Target, a bacterial RNA-binding S4 domain-containing protein: MLIEKDLRIDKWLWAVRIFKTRSQATAACRKGRVIIGHLPVKPSRIIKINDVVVVKRPPVNYSYRVKGLLGKRLSARRILEYVENITPAEELQKLAQRDTFFIKRDRGSGRPTKKERRIIDHLTGRTS

Starting minibinder, 90 residues: SFESGKRLSRREIRRLEREAARAAREGNVEEYKRLLKIYAEQGLYLPSGKENERFFVAMYKMLRRAAPKNFEELSKFFFEEMRKVMRLPQ

Computed backbone of the complex, before any changes:
């Protein structure tokens, strides 16, 4: 690693599109949702290559490895050189469990929406 | 046939999804994996993290219903490929 410009974690999180805005990234840090080394970090924390950044977004704790220091927001295709999503499959499975649970509770009847039904039908080969 | 590295039209994405689901139902794990890698690349073009999450859940449900014998292998592969392009829902 050469000497390089210090890069705050809130700016990096925005630059690699983990948050839509810098203000959202800053707020997430202040709320203790952003973890490095088992501890919440301040938005001003200077990131390093190979830091593992955990972002709490219930029900999932997303894990990202810093592959590069990016201080400007690039297209989604160009950010893959700078961030690697290393979230374990076991964490990602919680999305499916939550959606199944919430879909039934939120609707009372357990029916999917028209949009969800079209997606399910499409994937199962039962398209209209 | 579908090739990596190309942005697909909406019609082509729907066809890819049908072919990936067919490969899963038939137990054609190699073809499922190939198609799913191409499909994950398309997630870079989805407009929001909510769409990514909904697509993720829909594919998971399809695998559980259509490919129960291979469910664990296919779902793990799906999670690992999609996490590369997954956006946070906002």
């Amino acid at each position: 690693m050469l000497i390089e410009k210090d890069l705050r974690i809130d700016k990096w999180l925005w630059a690699v599109r983990i948050f839509k805005t810098r203000s959202q990234a800053t707020a997430a840090c202040r709320k203790g949702r952003v973890i490095i080394g088992h501890l919440p970090v301040k938005p001003s924390r200077i990131i390093k290559i190979n830091d593992v950044v955990v972002v709490k977004r219930p029900p999932v704790n997303y894990s990202y490895r810093v592959k590069g220091l990016l201080g400007k927001r690039l297209s989604a295709r160009r950010i893959l050189e700078y961030v690697e999503n290393i979230t374990p499959a076991e964490e990602l499975q919680k999305l499916a469990q939550r959606d199944t649970f919430f879909i039934k509770r939120d609707r009372g009847s357990g029916r999917p929406t028209k949009k969800e039904r079209r997606i399910i039908d499409h994937l199962t080969g039962r398209t209209s | 046939s579908f090739e990596s590295g190309k942005r697909l039209s909406r019609r082509e994405i729907r066809r890819l999804e049908r072919e990936a689901a067919r490969a899963a139902r038939e137990g054609n794990v190699e073809e499922y994996k190939r198609l799913l890698k191409i499909y994950a690349e398309q997630g870079l073009y989805l407009p929001s993290g909510k769409e990514n999450e909904r697509f993720f859940v829909a594919m998971y449900k399809m695998l559980r219903r259509a490919a129960p014998k291979n469910f664990e292998e296919l779902s793990k592969f799906f999670f690992e490929e999609m996490r590369k392009v997954m956006r946070l829902p906002q």

The site centers on the target helix carrying Ala89, Leu92 and Leu95, which meets binder helices 3 and 4. The binder's tail reaches target Ile18, Arg57 and Tyr62, helix 2 sits by target Arg77, and helix 1 lies along target His122 and Leu123. All structures and binding outcomes here are predicted, not measured. Each trial is compared with the parent sequence, the best design so far, and its mutations carry forward only where stated.

Trial 1 makes Ile13Lys and Met86Glu, and computed binding goes down. Binder Ile13 only grazes target His122, while Met86 rests against target Leu92. A carboxylate may suit that leucine poorly, but the variant has no reliable pose to check.

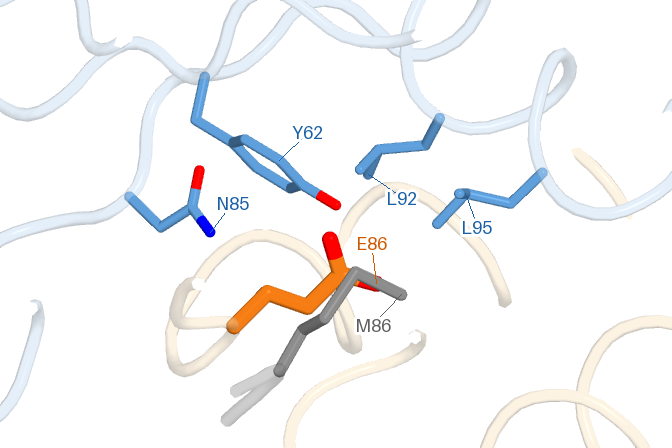
Met86Glu with target Tyr62, Asn85, Leu92 and Leu95; the old side chain is gray, the new one orange and the target blue. Here and below, any dashes link polar atoms that lie close in one sampled model; only those that persist from model to model count as bonds in the text.

Trial 2, Arg83Phe with Leu88Gly, comes out behind in the prediction. Binder Arg83 hydrogen-bonds to the target backbone at Asn85 and Thr87, and Leu88 meets target Ile18, Arg57 and Tyr62. The new pose is uncertain, but a phenyl ring cannot donate those bonds and glycine has no side chain to bury.

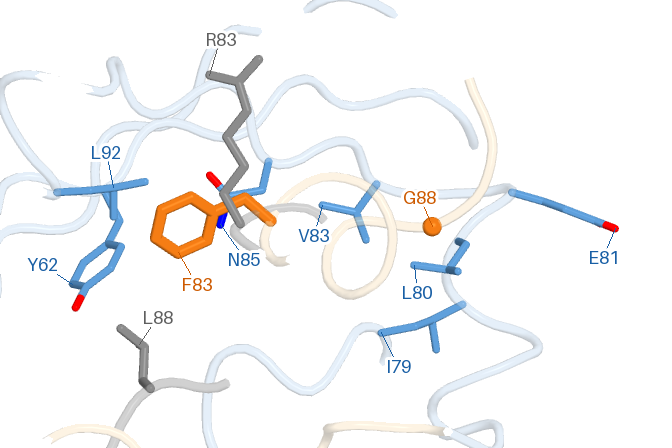
Arg83Phe and Leu88Gly laid onto the parent's pose, with target Tyr62, Asn85 and Leu92.

Trial 3 pairs Arg14Val with Phe79Tyr and is a poorer predicted binder, with no dependable placement. Binder Arg14 lies against target His122, and Phe79 against target Ala89, Leu92 and Gln93. Either the shorter valine or the added hydroxyl could be responsible.

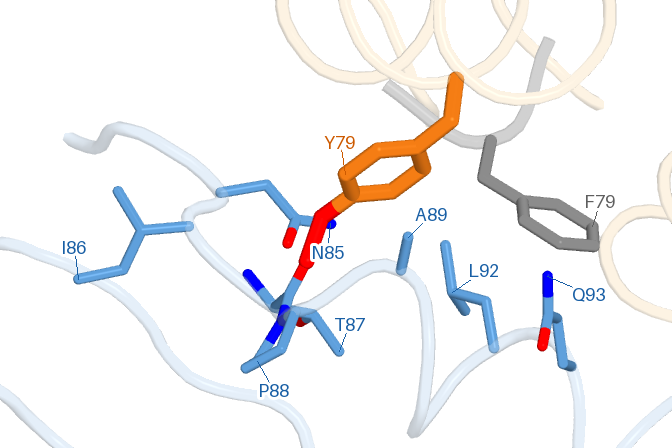
Phe79Tyr with target Ala89, Leu92 and Gln93.

With Glu17Ile and Arg83Leu in trial 4, computed binding goes down. Binder Glu17 hydrogen-bonds to target His122, and Arg83 to target backbone. Hydrocarbon side chains can do neither, a plausible cause, though the complex is unresolved.

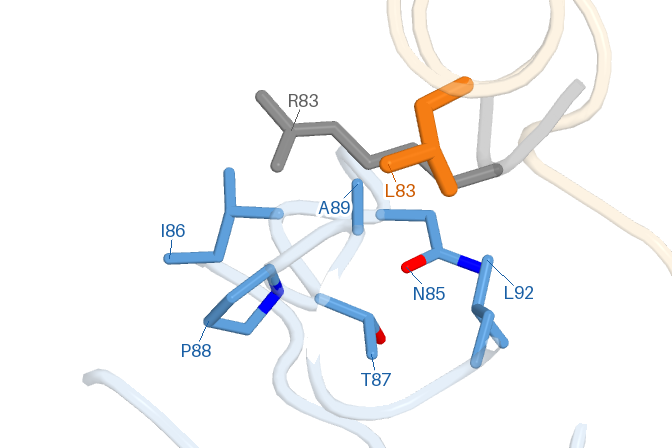
Arg83Leu with target Asn85, Ile86 and Thr87.

Trial 5, Phe79Tyr with Arg83Glu, is a poorer predicted binder. No convincing pose emerges, but glutamate at binder position 83 would offer acceptors where the target backbone probably needs a donor.

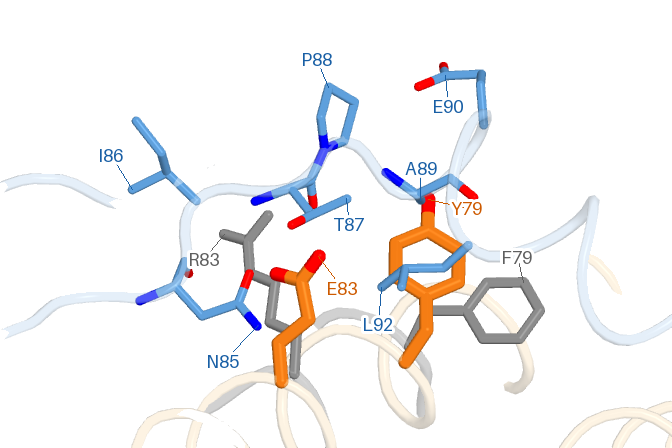
Arg83Glu and Phe79Tyr laid onto the parent's pose, with target Asn85, Thr87 and Ala89.

Phe79Tyr and Lys84Asn put trial 6 behind in the prediction, again without a trustworthy pose. Binder Lys84 only brushes target Leu80 and Asn85. Suspicion falls on the tyrosine, shared by three losing variants but never tested alone.

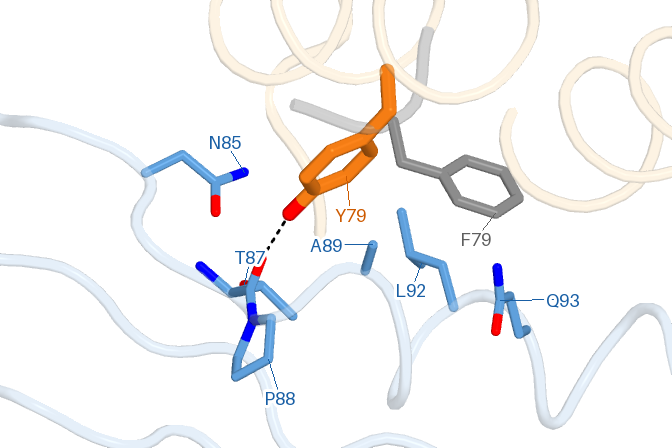
Phe79Tyr with target Pro88, Ala89, Leu92 and Gln93.

Trial 7 makes Glu17Arg and Leu88Phe, and computed binding goes up. Binder Phe88 keeps target Tyr62 but trades Ile18 and Arg57 for Leu92 and Leu95, suggesting that the larger ring bridges strand and helix. As the pose shifts, binder Arg87 gains hydrogen bonds with target Arg17 and Tyr64. Binder Arg17 touches target Thr124, while helix 1 loses contacts with His122 and Leu123. Neither mutation is isolated, and both enter the parent sequence.

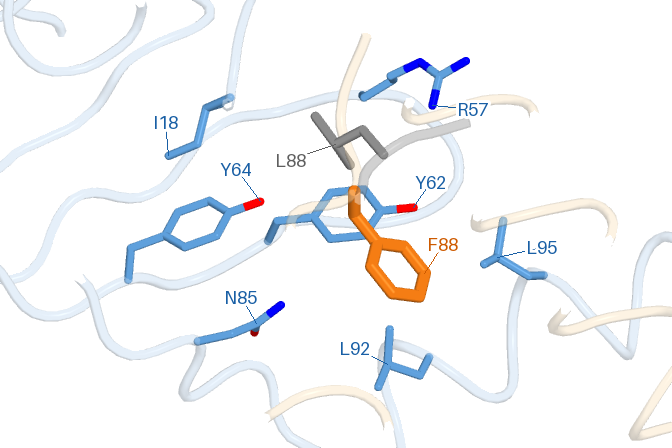
Leu88Phe with target Ile18, Tyr62, Leu92 and Leu95.

Trial 8 combines Lys50Leu, Tyr60Lys and Phe79Ile and comes out far behind in the prediction. Binder Lys60 hydrogen-bonds to the backbone of target Ala96, but Ile79 misses target Ala89 and Leu50 makes no lasting contact. Removing two aromatic rings from one target helix may leave it poorly covered.

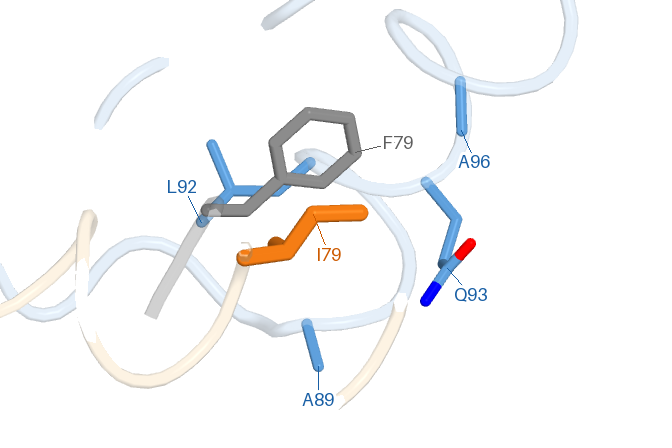
Phe79Ile with target Ala89, Leu92, Gln93 and Ala96.

Leu16Ile and Val57Ile make trial 9 a poorer predicted binder. Binder position 16 stays off the interface, while Ile57 adds target Leu95 and Ala96 to the existing Asp99 contact. Binder Phe56 loses target Leu95 and Arg87 loses target Arg17, so the shifted pose may sacrifice more useful contacts than it gains.

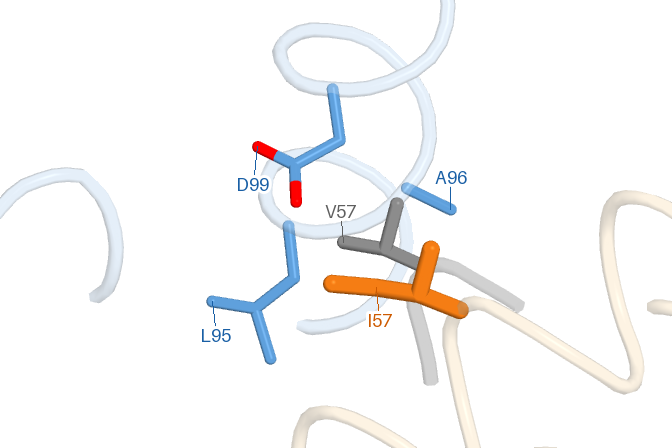
Val57Ile with target Leu95, Ala96 and Asp99.

Trial 10 introduces Glu53Lys, Phe56Met and Arg83Trp, and computed binding goes down sharply, leaving no credible pose. Binder Glu53 forms a salt bridge with target Arg57, which lysine would probably repel. The Phe56 ring over target Leu92 and Leu95 also disappears, as does the Arg83 guanidinium.

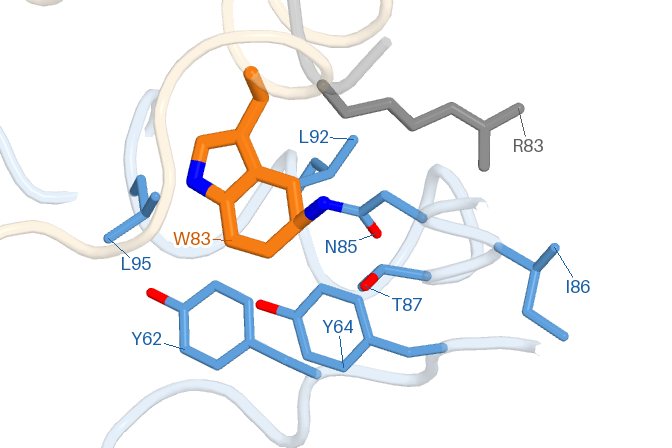
Arg83Trp with target Asn85, Ile86, Thr87 and Leu92.

In trial 11, Asn52Ala, Val57Ile and Phe79Ile leave computed binding about level. Binder Ala52 stays clear of the target, Ile57 keeps target Asp99, and Ile79 keeps target Ala89, Leu92 and Gln93. Position 79 apparently can do without a ring.

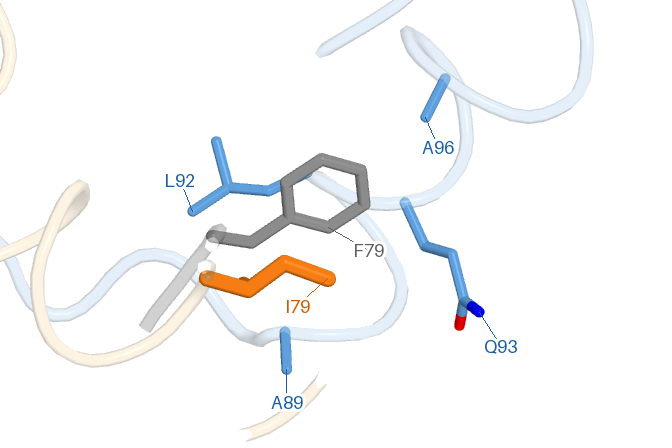
Phe79Ile beside target Ala89, Leu92 and Gln93.

Trial 12, Tyr39Met with Lys61Ala, is a much poorer predicted binder. Direct contacts explain little: binder Tyr39 has no stable partner on the target, and Lys61 merely skims target Asp99. The effect may be indirect, since the repositioned binder loses the Glu53 salt bridge and the hold of Phe56 on target Leu92 and Leu95.

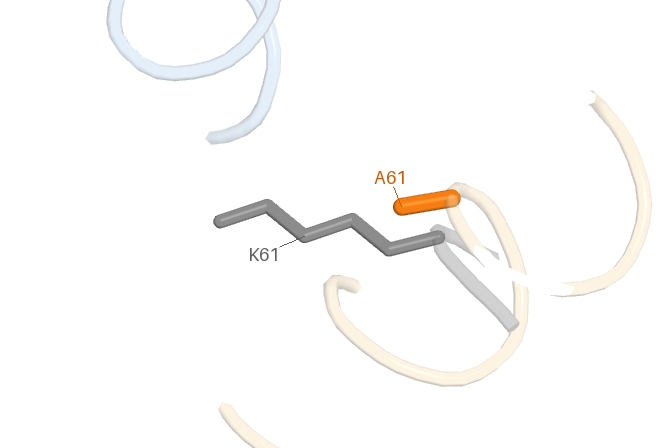
Lys61Ala with the old binder laid onto the new pose and no target residue near enough to draw.

With Arg14Leu and Arg83His, trial 13 comes out far behind in the prediction. Binder Leu14 gains target His122. His83 still bonds to the backbone of target Thr87 but loses Ile86, and the tail gives up a bond to target Tyr64 and contact with Leu95. Histidine may be too short to hold the parent's arrangement.

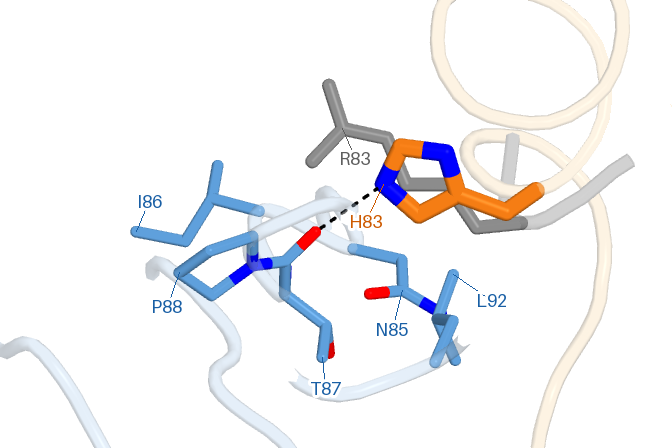
Arg83His with target Asn85, Ile86, Thr87 and Leu92.

Trial 14 makes Arg17Gly, Phe79Gln and Glu80Val, and computed binding goes down. Binder Gly17 and Val80 have no persistent target contact, and Gln79 retains only target Leu92. A polar amide probably covers this largely nonpolar patch less well.

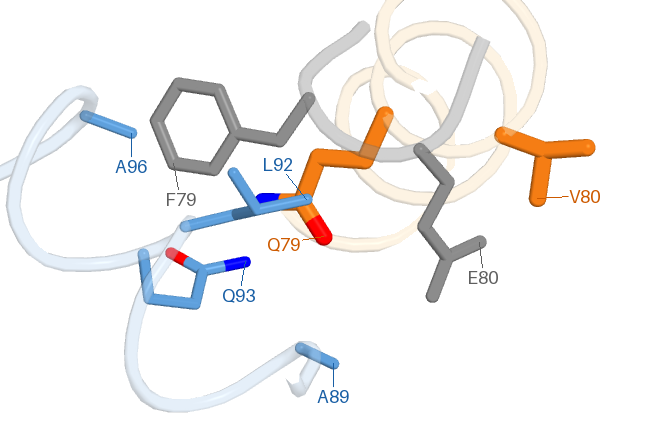
Phe79Gln and Glu80Val with target Ala89, Leu92 and Gln93.

Glu53Asp and Phe79Arg make trial 15 a much poorer predicted binder, one that cannot be placed reliably. Aspartate keeps the charge but may fall short of target Arg57, while arginine would bring a charge beside target Ala89 and Leu92.

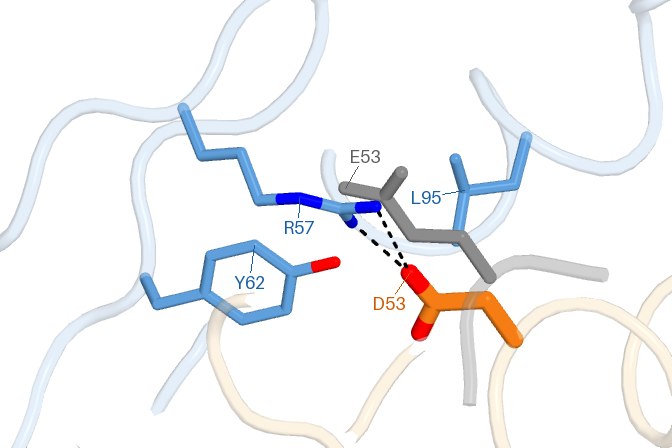
Glu53Asp with target Arg57, Tyr62 and Leu95.

Trial 16 combines Lys6Glu, Arg7Lys and Phe79Ile, and computed binding goes up sharply. Binder Arg7 sits near the like-charged target Arg77, whereas neither Glu6 nor Lys7 makes a regular contact. Binder Ile79 keeps only target Ala89, but in the adjusted pose Tyr60 reaches target Gln93 and the Gln90 backbone bonds to target Arg33. Since Phe79Ile also appears in a level trial and a large loss, relief of repulsion may contribute, though nothing isolates it. All three mutations join the parent sequence.

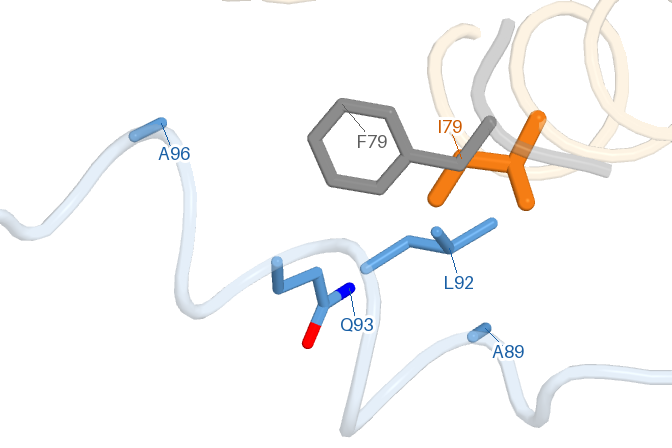
Phe79Ile alongside target Ala89, Leu92, Gln93 and Ala96.

Trial 17, Tyr45Phe with Phe88Tyr, comes out far behind in the prediction. Binder position 45 loses only a glancing contact with target Arg77. Tyr88 leaves target Tyr62, Leu92 and Leu95 for Phe19, and its tail neighbors lose contacts with target Tyr64. The hydroxyl may be hard to bury where the plain ring fits.

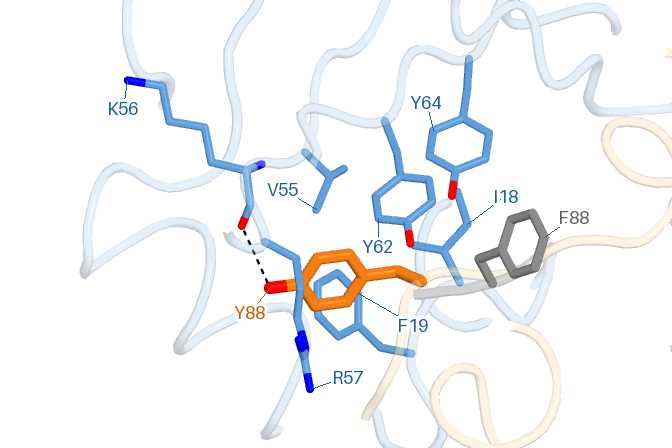
Phe88Tyr with target Ile18, Phe19, Tyr62 and Tyr64.

The best design overall comes from trial 16. It carries Lys6Glu, Arg7Lys, Glu17Arg, Phe79Ile and Leu88Phe, and is a far better predicted binder than the start, with a confidently modelled interface.

Final sequence: SFESGEKLSRREIRRLRREAARAAREGNVEEYKRLLKIYAEQGLYLPSGKENERFFVAMYKMLRRAAPKNFEELSKFFIEEMRKVMRFPQ

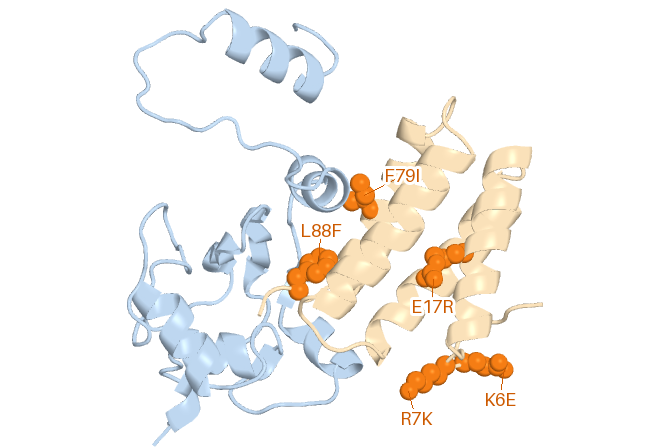
The final complex, with the target pale blue, the binder pale orange and side chains that differ from the start as orange spheres.

The predictions favor hydrophobic cover for target Tyr62, Leu92 and Leu95, supplied together by binder Phe56, Val57 and Phe88. Binder Tyr60 and a nonpolar residue at 79, isoleucine or phenylalanine, extend along the target helix, while Pro89 nestles among target Ile18, Val55, Tyr62 and Tyr64. The favored polar anchors are binder Glu53, opposite target Arg57, and Arg83, donating to target backbone at Thr87. Less positive charge near target Arg77 may also help.

The predictions disfavor variants that replace binder Glu53 or Arg83, put tyrosine, glutamine or arginine at 79, or put glycine or tyrosine at 88. Even peripheral binder residues such as Tyr39 and Lys61 deserve caution. Every trial changes several residues, so each single-position preference remains an inference.